# Mutating a minibinder against papillomavirus E6

The starting design is a helical, 65-residue minibinder against the papillomavirus protein E6. All structures and binding effects described here are computed, not measured.

Target sequence: MDLQQSPTPVTITEYCNTFGFSLKDIRLPCTFCRFYLTIQDLASFELKQFRLLWKGPFCYACCRSCMRLTAAFEVRKHYQCSCSCLFLEDLLGRPLQHIPMRCLLCLALLDYAEKLQHFCVREDFVLVRGNWRGYCRNCIRKE

Starting design: MSEYEEAEAILERKYAETYDSFIIMLLVQMEIMEESGNEELYEEFAKAVKEDDEDKMLDIIERFR

Co-folded model of the target and the binder:
């Protein structure tokens, strides 16, 4: 195997491992606002399963503020409907575990437990631009 | 169908296939460019989307503000 063409890193963890940085030492600009990500932004980016973007040798990420602004814009412009959490599986003919969802407010990819939490708090799922959204554990019942 | 509508459809299809949040960011950026009335910029962006040229998309986003 030719290791000279190692894959370009697409996560913060891969970036750190490839270039020998610790998390506190890396400086990645946000694609959209150009400010460097804080430690909290970097952690959020990794947890939300965003991928790094590359323009030649230059690497970009996305800060929490731009994630939330984008989510808010999309809801404002492209909200379609809401569905009771009790009916979504029947509506789509798929188990909830297999319905991919991002958070309505911050774009985090929801795990199964986060989807199930909607039943505990009786929160609806929301259709935006043809895609079902819910709330991650950090956003549920906060907004 | 306009350049914008074609690019929008491409990005929407890619999102449905991947659930990559970056594609949502691109869709919103392109929509903001279109609302700003900068026709040359969003047409250039839409062309970059059709060519699947992420380097160019990032160039255009950098110039937009």
């Amino acid at each position: 195997m030719d290791l000279q063409q190692s894959p370009t890193p697409v996560t913060i963890t891969e970036y750190c491992n490839t270039f020998g940085f610790s998390l506190k030492d890396i400086r990645l600009p946000c694609t959209f606002c150009r400010f460097y990500l804080t430690i909290q932004d970097l952690a959020s980016f990794e947890l939300k399963q965003f991928r790094l973007l590359w323009k030649g040798p230059f690497c970009y990420a996305c800060c929490r503020s731009c994630m939330r602004l984008t989510a808010a814009f999309e809801v404002r412009k492209h909200y379609q409907c809401s569905c009771s959490c009790l009916f979504l599986e029947d509506l789509l003919g798929r188990p909830l575990q297999h319905i991919p969802m991002r958070c309505l407010l911050c774009l985090a990819l929801l795990d199964y437990a986060e989807k199930l939490q909607h039943f505990c708090v009786r929160e609806d799922f929301v259709l935006v631009r043809g895609n079902w959204r819910g709330y991650c554990r950090n956003c549920i019942r906060k907004e | 169908m306009s350049e914008y509508e074609e690019a929008e459809a491409i990005l929407e299809r890619k999102y449905a296939e991947t659930y990559d949040s970056f594609i949502i960011m691109l869709l919103v950026q392109m929509e903001i460019m279109e609302e700003s009335g900068n026709e040359e910029l969003y047409e250039e962006f839409a062309k970059a989307v059709k060519e699947d040229d992420e380097d160019k998309m990032l160039d255009i986003i950098e110039r937009f503000r």

Binder helix 2 forms the center of the interface. Its F22 and M25 lie against a hydrophobic patch around target F32, while V28, E31 and I32 meet target F73. Helix 1 and the following loop reach target R129, N131 and R102, and acidic helix 4 faces target R34, R51 and K55. This design is the first reference, and each mutant is built from and compared with the reference current at the time.

## 1. Y15I and L27D

With Y15I and L27D, predicted affinity decreases sharply. In the reference, binder Y15 rests on target N131 and binder L27 on target R129. The mutant cannot be placed reliably, so its contacts are unknown. Losing the aromatic ring may matter, as may adding a carboxylate where binder E8, E12 and E31 already surround that arginine.

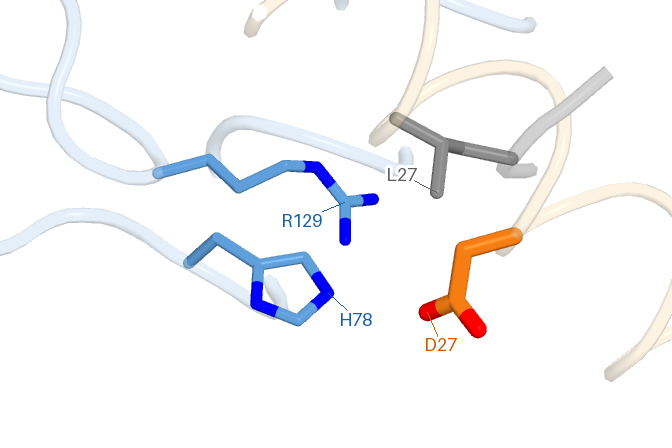
L27D laid onto the earlier pose near target H78 and R129, with the old side chain gray, the new one orange and target residues blue. Here and below, any dashes link polar atoms that lie close in one sampled model; some don't hold up in repeat predictions, and the text doesn't count them.

## 2. E31M and R63Q

E31M with R63Q is predicted to be strongly deleterious. Binder M31 lies against target F73, K77 and H78, but cannot make the glutamate's hydrogen bond to H78 or its salt bridge to R129. Binder R63 only grazes target R34 before mutation, so the lost carboxylate is the likelier cause.

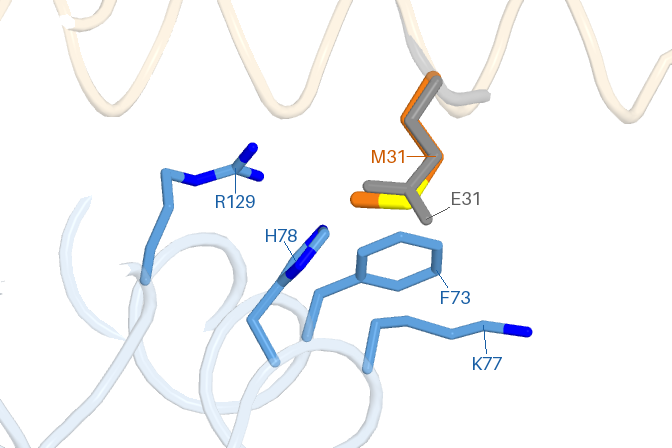
E31M beside target F73, K77, H78 and R129.

## 3. L58R and D59M

Together, L58R and D59M are predicted to destabilize the complex greatly. On helix 4, R58 keeps the leucine's contacts with target L53 and K55 and adds T31 and Y60, while M59 loses the salt bridge to K55. Binder S21 and E54 also lose polar contacts. Adding a positive charge while removing a negative one beside a lysine may be too much at once.

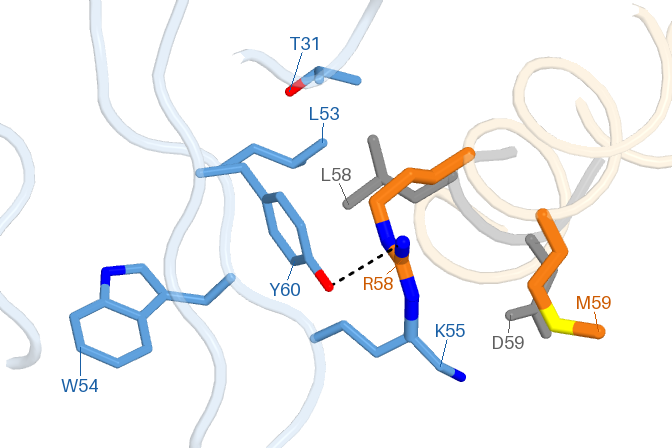
L58R and D59M with target T31, L53, K55 and Y60.

## 4. L58I and E62Q

The pair L58I and E62Q is predicted to be neutral. Isoleucine touches target L53 and K55 as leucine does. Binder Q62 keeps the backbone hydrogen bond to target R34, replaces the K55 salt bridge with a hydrogen bond and reaches Y60. These similar side chains appear to do similar work.

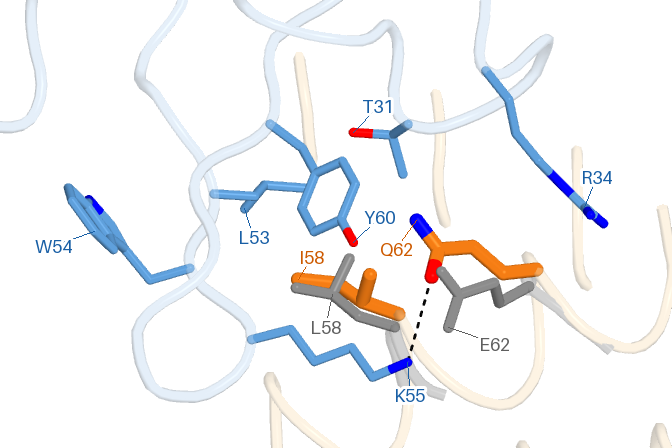
L58I and E62Q near target R34, L53, K55 and Y60.

## 5. F22L and L58R

Combining F22L with L58R leaves predicted affinity about the same. Binder L22 keeps contact with target L53 but loses F32, and binder R58 hydrogen-bonds to target Y60. Arginine can therefore be accommodated here, which suggests that design 3 suffers from D59M or from its particular combination.

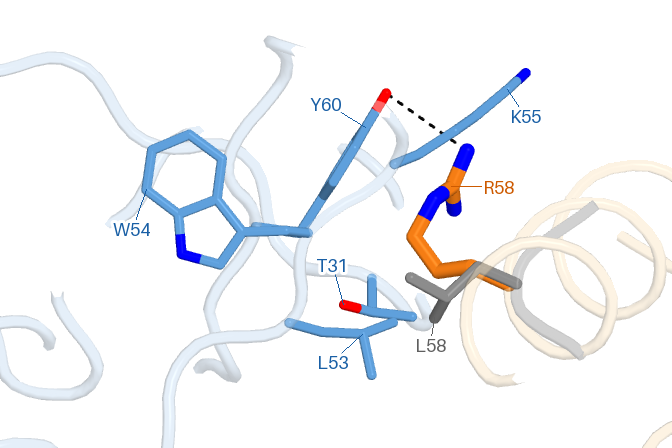
L58R among target L53, K55 and Y60.

## 6. E31V and D59Q

A design carrying E31V and D59Q is far less likely to bind, by the model. No dependable bound arrangement emerges. Valine cannot reproduce the polar bonds to target H78 and R129, and glutamine cannot form a salt bridge with target K55. The result echoes design 2, though neither mutation is isolated.

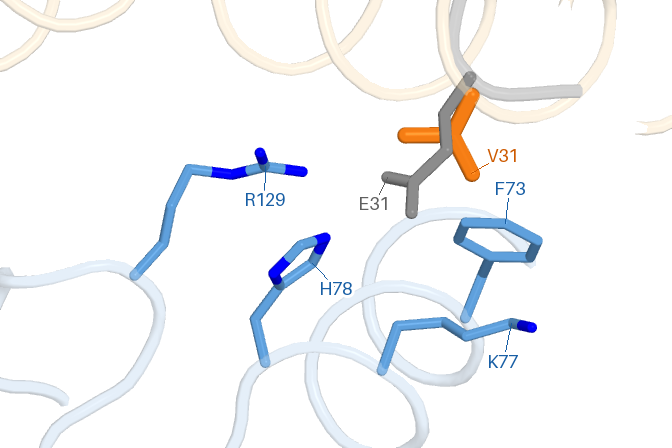
E31V laid onto the earlier pose, with target F73, K77, H78 and R129.

## 7. L26F and R65N

L26F and R65N are predicted to improve binding, and this design becomes the reference. On helix 2, L26 has no consistent target contact, whereas the larger F26 reaches target L53. At the binder's C-terminus, N65 removes a positive charge close to target R34 and makes a backbone hydrogen bond to it. Added packing, relief of repulsion or both could account for the gain.

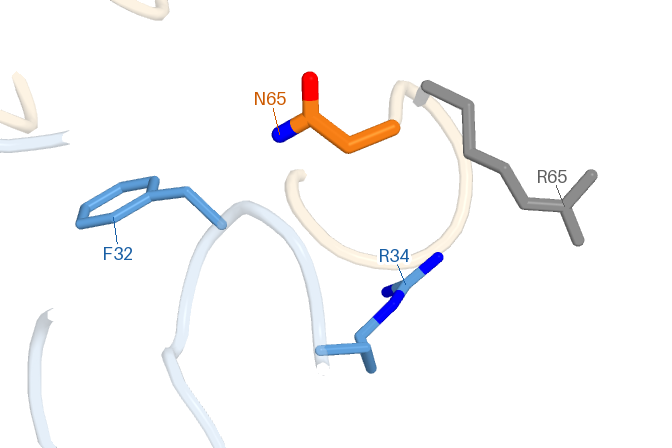
R65N next to target F32 and R34.

## 8. A16L and E35R

Adding A16L and E35R has little effect on predicted affinity. Binder L16 just brushes target N131. Binder R35 lies along target F73 and K77, turning a salt bridge with that lysine into a meeting of like charges. The tolerance suggests that this salt bridge contributes little.

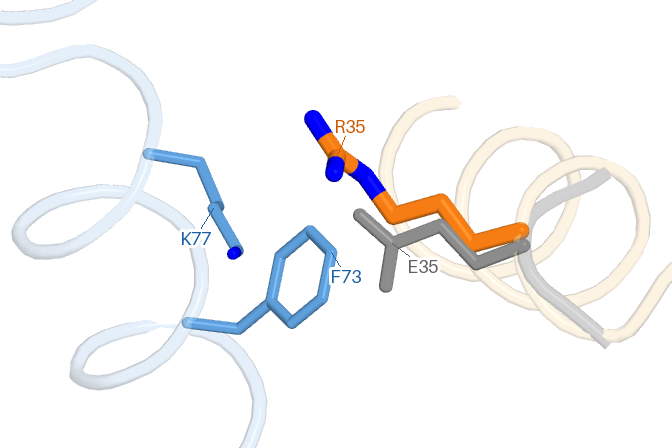
E35R alongside target F73 and K77.

## 9. D20E and I32L

D20E and I32L are predicted to impair binding severely. In the binder's loop, D20 forms a salt bridge with target R51, and on helix 2, I32 sits against target F73. Neither replacement holds a lasting contact, and binder S21 disengages from target R102. Charge and hydrophobicity are preserved, so side-chain length or branching probably matters at one or both sites.

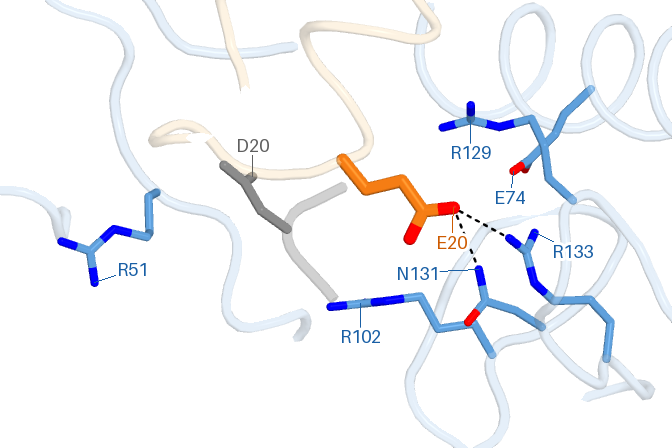
D20E with target residues including R51, R102 and R129.

## 10. Y15F and S21G

Predicted affinity increases with Y15F and S21G, which join L26F and R65N in the new reference. Binder F15 keeps contact with target N131 and adds R102, and an aromatic ring is a good partner for arginine. G21 gives up the serine's hydrogen bond to target R102 and only skims F50 and R102.

Nearby, binder Y19 gains a hydrogen bond to the backbone of target P100 and contact with M101, although binder E12 loses its salt bridge to target R129. Glycine may let the adjoining loop settle closer, but the effects of the two mutations cannot be separated.

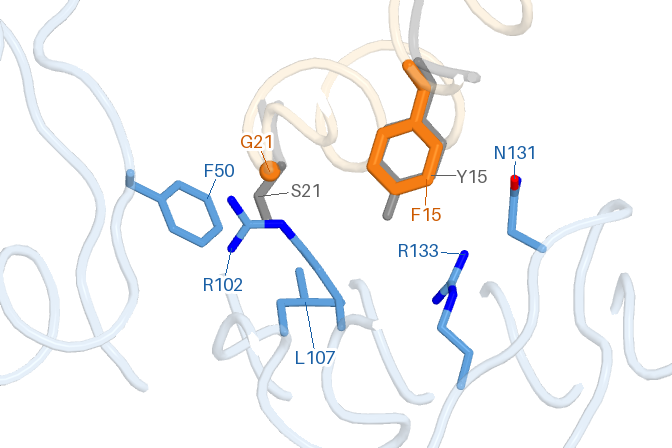
S21G and Y15F near target F50, R102, L107 and N131.

## 11. Y19Q and L27A

Y19Q with L27A is predicted to be neutral. Binder Q19 retains contact with target P100 and the backbone hydrogen bond to R102, while the tyrosine's other contacts disappear. A27 hardly reaches target R129. Neither large side chain seems essential, perhaps because the loop holds on through its backbone.

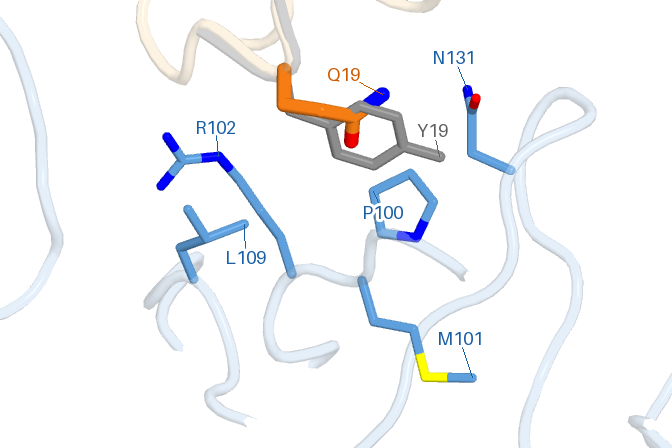
Y19Q beside target P100, M101, R102, L109 and N131.

## 12. M25L and E62D

Modelled binding is essentially unchanged by M25L and E62D. Binder L25 stays against target F32, C62 and T70, exchanging C66 and M67 for F50, so leucine appears to fill this hydrophobic site adequately. Binder D62 keeps the backbone hydrogen bond to target R34 and adds a salt bridge, with no net benefit for the pair.

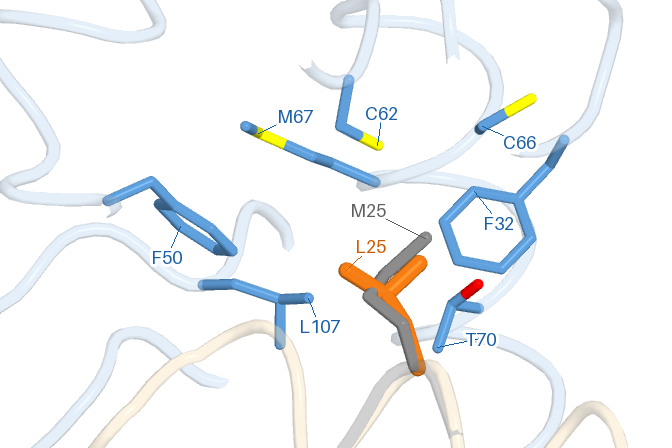
M25L amid target F32, F50, C62, C66, M67 and T70.

## 13. M25S and N65Y

M25S and N65Y are predicted to destabilize the complex. Small, polar S25 touches only target F32, leaving C62, C66, M67 and T70. Binder Y65 loses the backbone hydrogen bond to target R34 and makes only glancing contact with F32. An underfilled hydrophobic site is a plausible cause, though the terminal mutation may contribute.

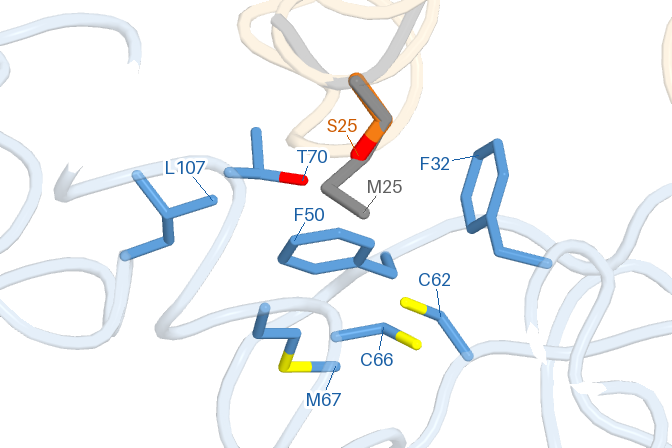
M25S with target F32, C62, C66, M67 and T70.

## 14. F22Y and D59S

With F22Y and D59S, predicted affinity holds steady. Binder Y22 keeps most of the phenylalanine's packing, including target F32, F45, F50 and L53, and hydrogen-bonds to T31 and the backbone of A61. Those bonds may only repay the cost of burying a hydroxyl. S59 loses the salt bridge to target K55, which appears dispensable in this setting.

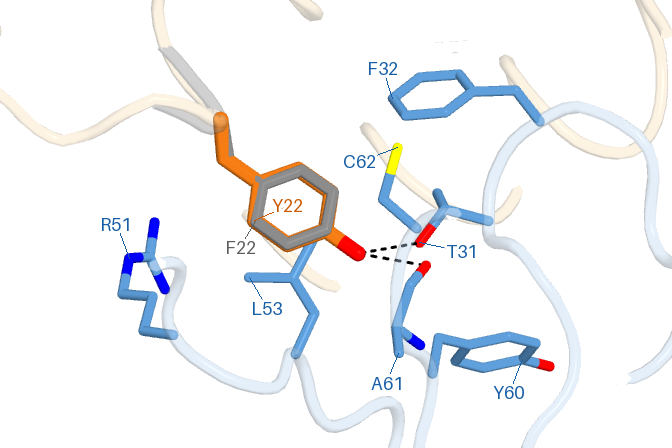
F22Y among target T31, F32, L53 and A61.

## 15. E31D and E35I

The mutations E31D and E35I are predicted to be neutral together. Although shorter, binder D31 preserves the hydrogen bond to target H78 and the salt bridge to R129. I35 trades its salt bridge for packing against target F73 and K77. Set beside designs 2 and 6, this suggests that a carboxylate is what matters at position 31.

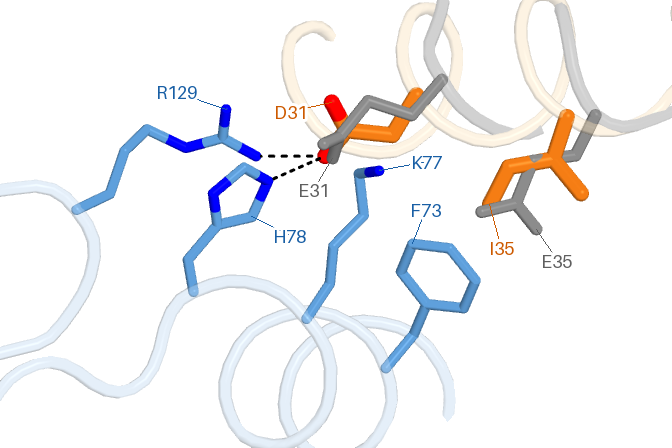
E31D and E35I facing target F73, K77, H78 and R129.

## 16. M25K and N65D

M25K with N65D makes the design much less likely to bind, by the model. Its placement on the target is too uncertain to assign contacts. Lysine would bring a charge into the largely nonpolar site that binder M25 occupies, a probable penalty. Aspartate near target R34 looks more compatible, but its effect is not isolated.

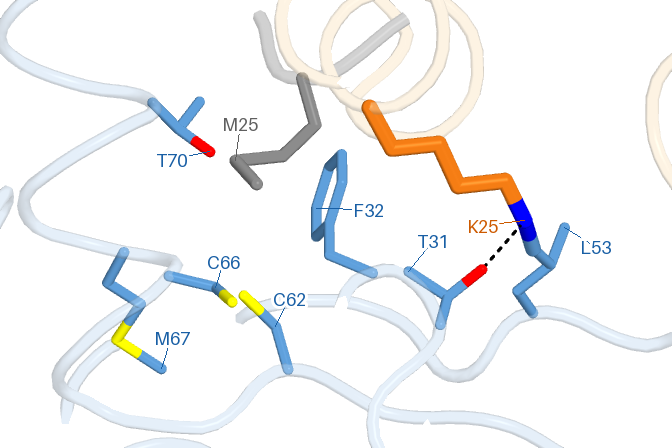
M25K with target F32, C62, C66, M67 and T70.

## 17. D55G and L58F

Predicted affinity decreases with D55G and L58F. Binder G55 nearly loses touch with target K55, while F58 spreads from target L53 onto T31, K55 and Y60. The contacts alone do not explain the decline. Glycine may weaken helix 4, or the bulky ring may fit awkwardly.

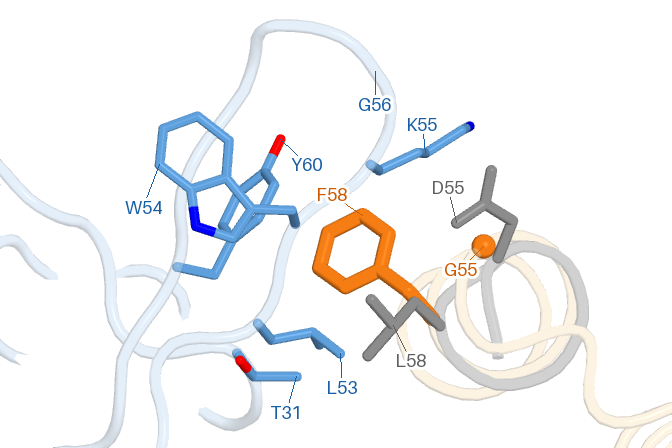
L58F and D55G near target T31, L53, K55 and Y60.

## 18. Y19Q and L27Q

Y19Q and L27Q are predicted neither to improve nor to impair binding appreciably. Binder Q19 again keeps contact with target P100 and the backbone bond to R102. Q27 lies against target R129 and hydrogen-bonds to it, while binder E12 loses its contact there. Position 27 thus appears to accept a neutral polar side chain as well as a small one.

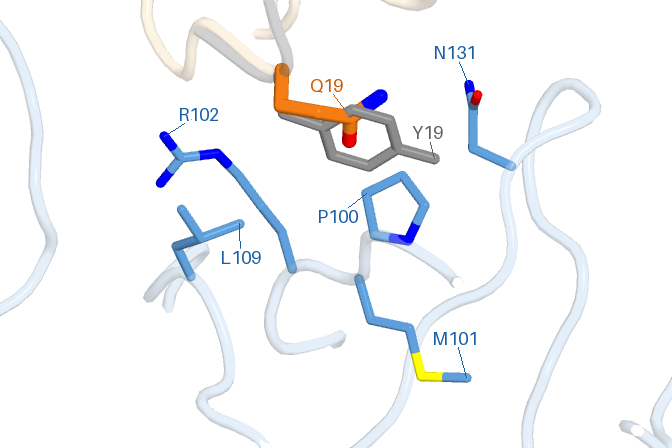
Y19Q with target P100, R102 and N131.

## The final design

The best design overall is design 10, which carries Y15F, S21G, L26F and R65N. It is predicted to bind better than the starting design, and its interface is modelled with confidence.

Final sequence: MSEYEEAEAILERKFAETYDGFIIMFLVQMEIMEESGNEELYEEFAKAVKEDDEDKMLDIIERFN

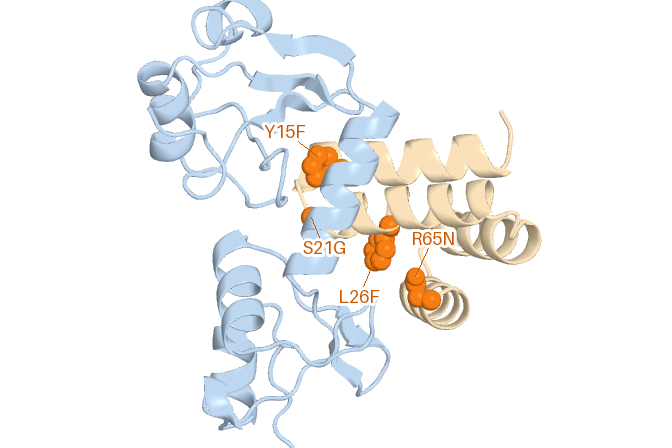
The whole final complex, with the target pale blue, the binder pale orange and side chains that differ from the start as orange spheres.

## What this target wants from a binder

The predictions favor a hydrophobic center on helix 2, flanked by acidic groups that meet the target's basic residues. Because the mutations come in pairs, preferences at single positions are inferences.

Binder positions 22 and 25 fill the patch around target F32, F50, L53 and C62. Phenylalanine, tyrosine or leucine serves at 22, and methionine or leucine at 25. Position 31 favors glutamate or aspartate, linking target H78 and R129. Binder D20 and I32 are best kept, since even conservative replacement of both is strongly disfavored.

The predicted gains come from F15 with G21, near target R102, and from F26 with N65, which respectively reach target L53 and remove a like charge beside R34. Binder positions 19, 35 and 62 are more permissive, and 27 tolerates several uncharged residues.

The predictions argue against serine or lysine at 25 and nonpolar residues at 31. They also disfavor Y15I with L27D and, on helix 4, L58R with D59M or D55G with L58F. Additional contacts alone are no assurance of higher predicted affinity.